A proline sits in the middle of this site on the glycine cleavage system H protein from Cutibacterium. Around it, leucines and a second proline offer a nonpolar surface, bordered by loops rich in aspartate.

Here is our target: MTEIPDDVLCTSDHLWIRPGNGDRVRVGVTSALLDQFGPVESLSLPDDGEEIVAGDTCGDLEFSSRSWEFVSPFAGEVVSVNQSVDTDLLEADPWGDGWLFDVRLSDPEELNELLDPDEYLASMGE

And here is the starting minibinder, 63 residues long: PKLRETIRDIRNLTMMYMIIIRKLLNRYIAGKVSREETIRRLRRLIEALIEDIIDIIREYLNQ

A model of the two together, with the target as the first chain:
Amino acid sequence: MTEIPDDVLCTSDHLWIRPGNGDRVRVGVTSALLDQFGPVESLSLPDDGEEIVAGDTCGDLEFSSRSWEFVSPFAGEVVSVNQSVDTDLLEADPWGDGWLFDVRLSDPEELNELLDPDEYLASMGE
Amino acid sequence: PKLRETIRDIRNLTMMYMIIIRKLLNRYIAGKVSREETIRRLRRLIEALIEDIIDIIREYLNQ
Repeated sequence: MTEIPDDVLCTSDHLWIRPGNGDRVRVGVTSALLDQFGPVESLSLPDDGEEIVAGDTCGDLEFSSRSWEFVSPFAGEVVSVNQSVDTDLLEADPWGDGWLFDVRLSDPEELNELLDPDEYLASMGE
Repeated sequence: PKLRETIRDIRNLTMMYMIIIRKLLNRYIAGKVSREETIRRLRRLIEALIEDIIDIIREYLNQ
């Protein structure tokens, strides 16, 4: 639970970002988000091929108590969406097979503004 | 065009890992991560980078 992968960066909105194949990053949600709000009832993901811009909503999760929207920290194009992910897989393996979508970044240097695992944990008051 | 894209992909991937590595080293310099933990995380990052580069090259070679 408290073991965040070494090879991710995070946002304060509880996304994790992992460098991937080529100029792509993989995006998912942290286990901390899921621990905080409980079971996910549904998820909404961007479309394959969709352009995203920094500051735009790029997806959401529905919990029984609220919805949680993700704001993209960067600009890019969605190049893959996890065809296998559902609420069960997301909750079983949020850091791995529960990934959500891959983005081809317009500018990889935008990652400089993201949180490393230690900074992310500190931002949650740990 | 495919070779050019492949080289760009490798360069961009490497830059992204260098951002993560720099953040790690800055925390070590700040005394927030021990020397041994820094080395362990760095080794894992370099291994992940190598595997991702190999995947890019395999994709190019399979075209």

The binder's first helix lays L13, M16, Y17 and I20 against that central proline, target P19, while its second helix reaches the flanking loops. Each round alters the best design so far, which we call the template. All the structures and binding effects are computed, and it would take experiments to confirm them.

## Round 1: D9N+D52N

The modeled complex suggests that D9N+D52N tightens binding relative to the start. Binder position 9 still rests on target G22, while position 52 trades a faint contact with target P19 for one with N21. Shedding two negative charges plausibly suits this acidic target, though we cannot separate the substitutions here. Both enter the template.

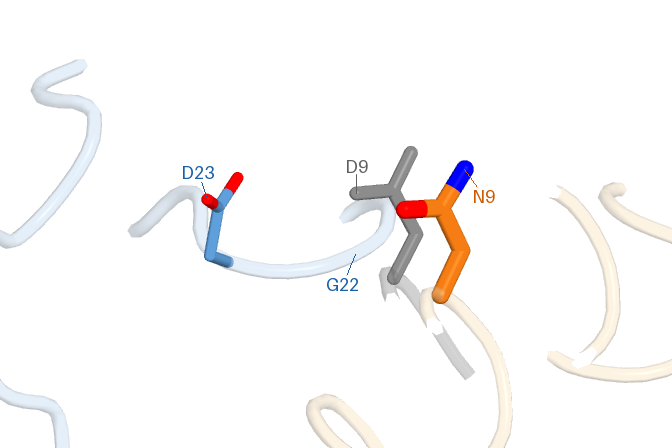
D9N beside target G22 and D23, with the old side chain gray, the new one orange and target residues blue. Here and below, any dashes link polar atoms that lie close in one sampled model; the description keeps to bonds found in a majority of the models.

## Round 2: M16V+R27Y

Predicted affinity for M16V+R27Y goes down sharply. In the template, binder M16 reaches target P19, D23, V25, P108 and L111, and binder R27 forms salt bridges with target D116 and D118. The variant cannot be placed reliably, so lost reach and lost charge are only possible explanations. We keep the template.

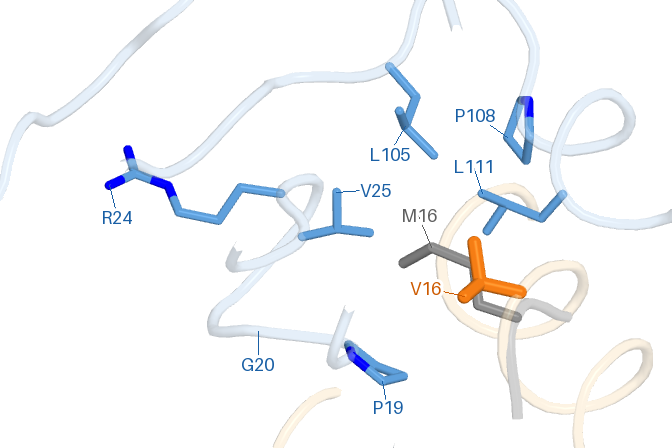
M16V among target P19, V25, P108 and L111.

## Round 3: L45I

For modeled binding, L45I is beneficial. The side chain shifts from target D7 to D6, and binder R44, A48 and I56 pick up target D6, D7 and N21, respectively. Branching closer to the backbone may help the second helix settle against these loops. We carry I45 forward.

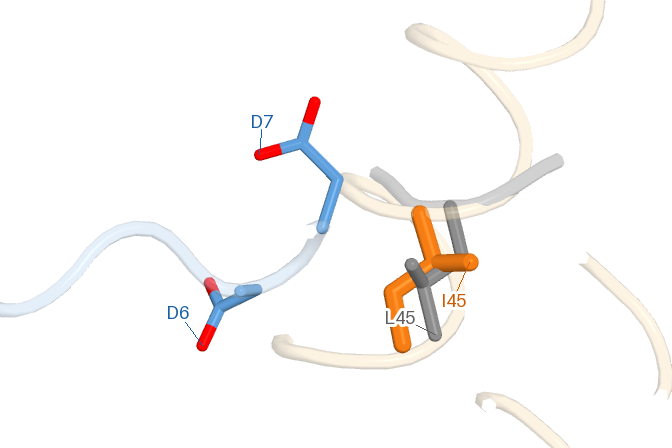
L45I with target D6 and D7.

## Round 4: M16Q

The M16Q variant's predicted grip is looser than before. Glutamine keeps target P19 and L111 and hydrogen-bonds to the G22 backbone, but gives up D23 and P108. Binder M15 also loses target P108. This largely nonpolar patch seems to prefer methionine's flexible, greasy chain to an amide, and M16 stays.

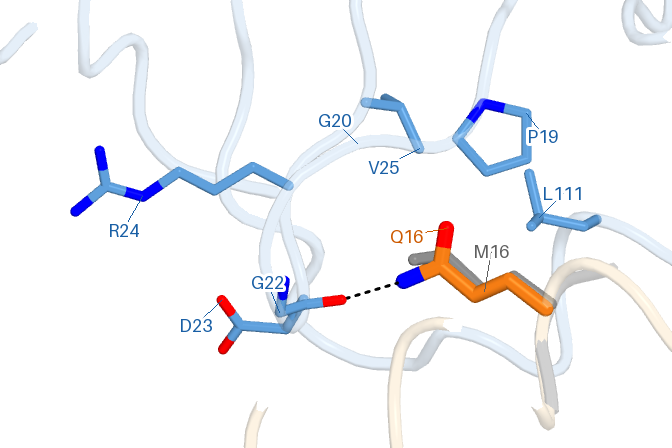
M16Q near target P19, G22, D23 and L111.

## Round 5: N9D

Against the template, N9D likely ties on computed binding. Either residue lies against target G22. Since restoring this charge costs little, D52N may have supplied the gain in round 1. The template retains N9.

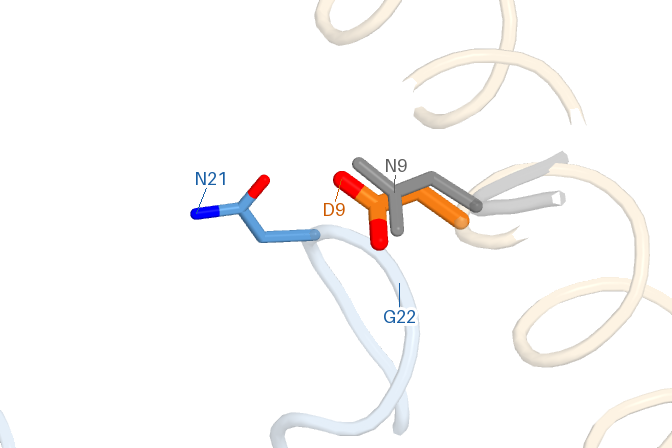
N9D beside target N21 and G22.

## Round 6: R41T

The model suggests that R41T loosens binding. Threonine still touches target D6, but arginine's salt bridge to target D118 is gone. A new hydrogen bond from binder Y17 to target D7 apparently cannot make up for that charge pair, so we keep R41.

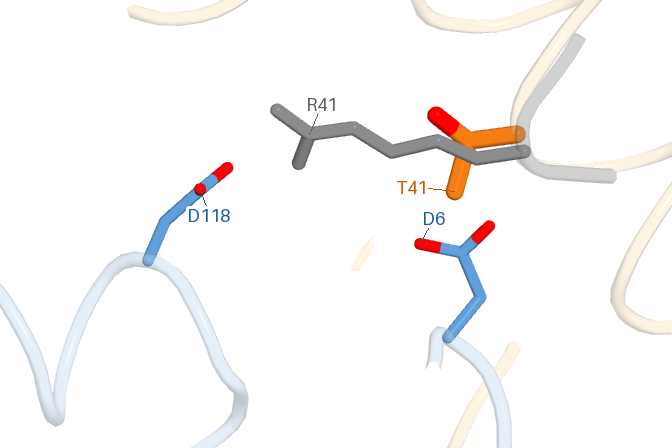
R41T with target D6 and D118.

## Round 7: K2S

Predicted affinity for K2S goes up. Neither residue makes lasting contact with the target from this binder loop. Binder Y17 does gain contact with target D7, but the contacts offer no direct explanation. S2 joins the template.

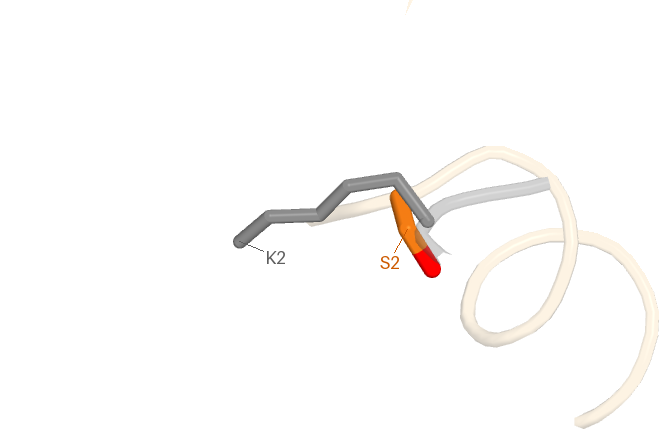
K2S, with no target residue near enough to draw.

## Round 8: R41N

For computed binding, R41N is very harmful. Asparagine only grazes target D6 and loses the salt bridge to D118, while binder E37 now lies near that same aspartate. Both replacements at 41 suggest that a long, positive side chain matters here, perhaps also to offset repulsion between the acids. R41 remains.

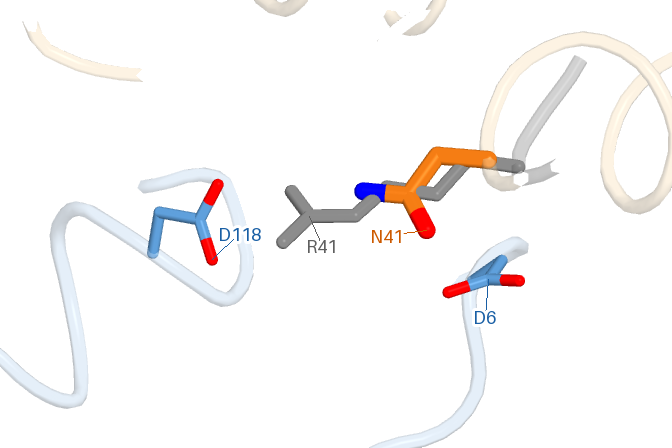
R41N beside target D6 and D118.

## Round 9: I19N+R22H

The I19N+R22H variant's expected grip is far looser than before. In the template, binder I19 lies against target L111 and N112, and binder R22 hydrogen-bonds to that asparagine. Putting a polar group against leucine may be costly, but with two substitutions and no trustworthy model of the complex, we cannot assign blame. Neither is kept.

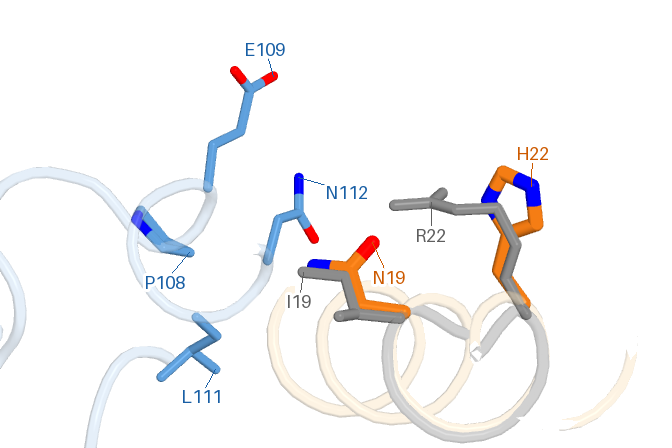
I19N+R22H near target P108, E109, L111 and N112.

## Round 10: R22Q+I45N

Against the template, R22Q+I45N likely loses heavily on predicted binding. Binder Q22 drops the hydrogen bond to target N112. Where binder I45 rested on target D6, asparagine bonds to that residue's backbone and touches D7. The backbone bond between binder L13 and target G22 also disappears, as does binder Y17's contact with target D7. Either substitution could be unsettling the interface, and we keep neither.

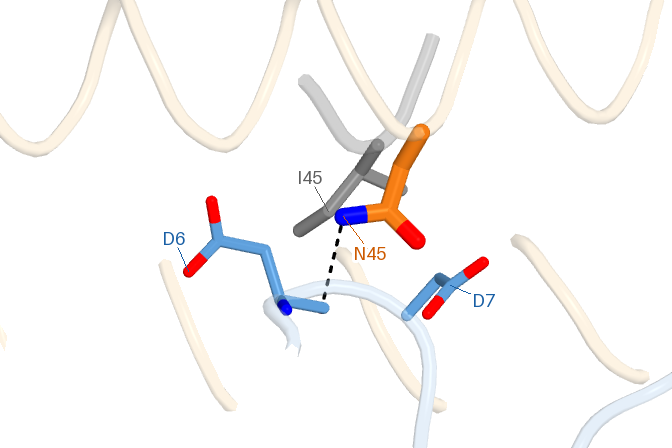
I45N with target D6 and D7.

## Round 11: I56Y+E59K

The modeled complex suggests that I56Y+E59K greatly loosens binding. Tyrosine preserves isoleucine's contact with target N21 and adds hydrogen bonds to the backbone of N21 and G22. Lysine, however, loses glutamate's hydrogen bond to target N21. The ring's bulk or the charge reversal may outweigh the new bonds. The template stands.

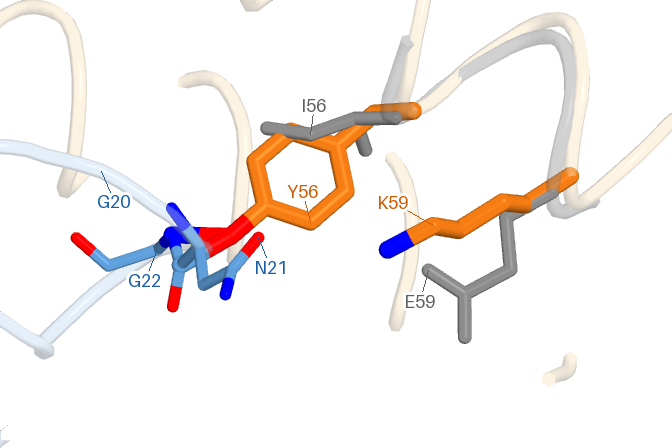
I56Y+E59K alongside target G20, N21 and G22.

## Round 12: N9Y

Predicted affinity for N9Y goes down. In this template, binder N9 hydrogen-bonds to target N21 and pairs backbone to backbone with G22. Tyrosine still touches G22 but makes neither bond, and binder N12, L13 and I56 also lose contacts with this target turn. A large ring probably fits poorly here, so N9 stays.

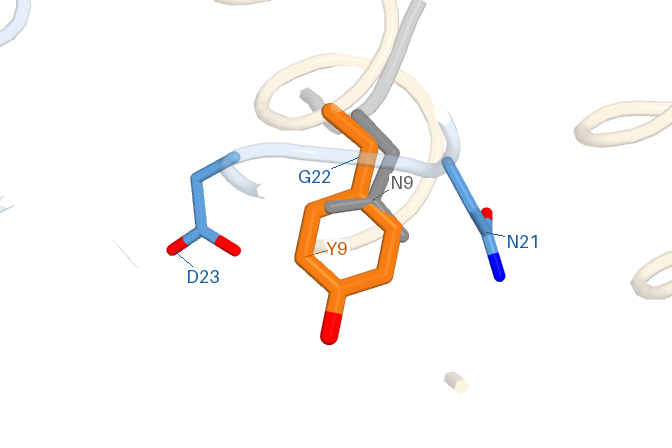
N9Y near target N21, G22 and D23.

## Round 13: R22K

For modeled binding, R22K is essentially inconsequential. Lysine gives up the hydrogen bond to target N112 and finds no stable partner. That bond therefore seems dispensable, at least while the positive charge remains. We continue with R22.

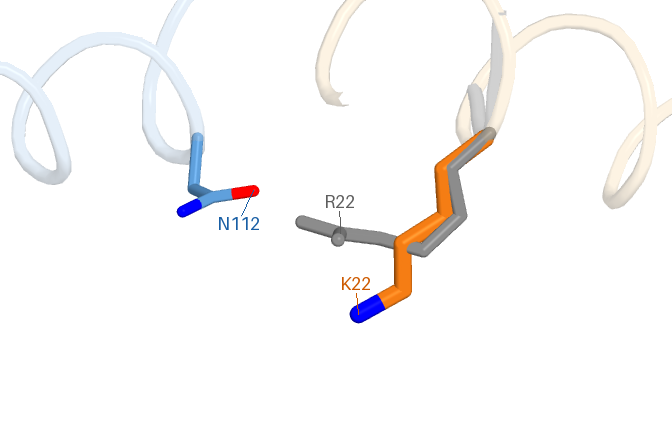
R22K beside target N112.

## Round 14: A48G

The A48G variant's computed grip is about as tight as before. Removing the methyl group leaves little contact with target D7, while binder Y17 gains a hydrogen bond to it. The changes may cancel, or both may be minor. A48 stays.

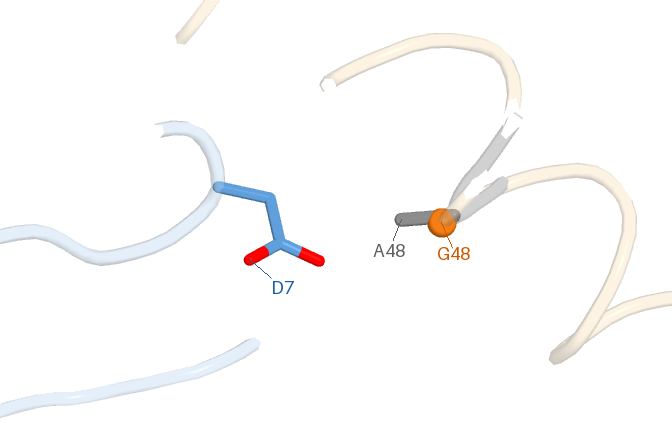
A48G next to target D7.

## Round 15: Y17F+I19E

Against the template, Y17F+I19E likely loses by a wide margin on predicted binding. Binder F17 keeps target P19 but loses D7, and binder E19 keeps target N112 but loses L111. As in round 9, we might suspect a polar residue facing leucine, this time also bringing negative charge to an acidic target. Neither round isolates position 19, however. The template is unchanged.

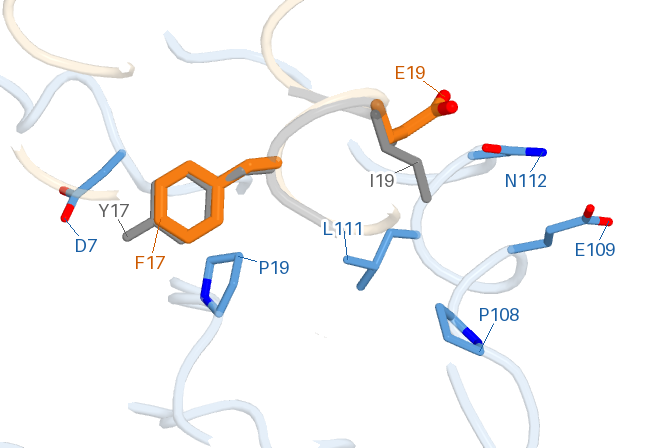
Y17F+I19E with target D7, P19, L111 and N112.

## Round 16: N12V+R27Q

The model suggests that N12V+R27Q tightens binding. Binder N12 touched only target G22, whereas valine also reaches D23 and P108. Binder Q27 replaces salt bridges to target D116 and D118 with a hydrogen bond to D116. Binder M15 and K23 gain target E109 and D116, respectively, although binder L13 loses its backbone bond to target G22. Broader packing may explain the gain, but the credit belongs to the pair, and both go forward.

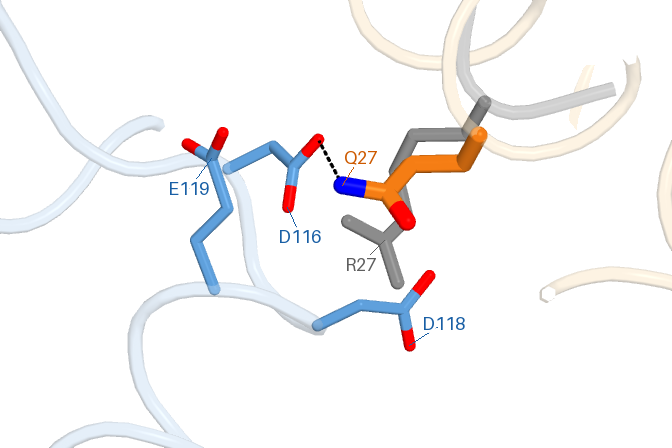
R27Q near target D116, D118 and E119.

## Round 17: L13Q

Predicted affinity for L13Q falls. Glutamine retains leucine's contacts with target P19 and G20 and adds hydrogen bonds to the backbone of G20, G22 and R24. Meanwhile, binder N9 loses its bond to target N21, and nearby packing shifts. The new bonds may not repay the cost of stripping water from an amide. We keep L13.

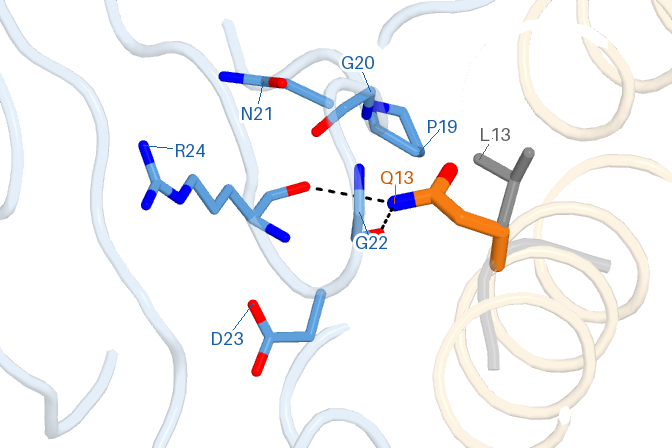
L13Q among target P19, G20, G22 and R24.

## What this target wants

The best design of the series is the template from round 16, carrying K2S+D9N+N12V+R27Q+L45I+D52N. Its predicted binding is far better than the start's, and its interface is modeled with confidence.

Its sequence is: PSLRETIRNIRVLTMMYMIIIRKLLNQYIAGKVSREETIRRLRRIIEALIENIIDIIREYLNQ

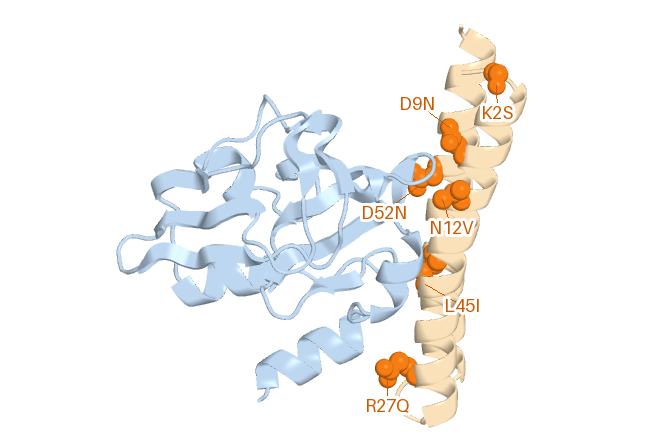
The final complex, with the target pale blue, the binder pale orange and side chains that differ from the start as orange spheres.

The predictions favor a nonpolar face on the binder's first helix, covering target L9, P19, P108 and L111. The clearest cases are binder L13 and M16, where glutamine fares worse despite making hydrogen bonds. Binder V12, M15, Y17, I19 and I20 complete that face, though none is tested alone.

At the acidic rim, the predictions favor arginine at binder position 41, reaching target D118, and isoleucine over leucine at 45. Binder K23 bonds to the target backbone in the models, while position 27 can be a neutral glutamine, at least alongside V12. Position 22 tolerates lysine, and 48 tolerates glycine. Serine is favored at 2, and probably asparagine over aspartate at 52.

Finally, the predictions argue against polar residues in the central face, short neutral replacements for binder R41, and probably bulky rings against the target's N21–G22 turn.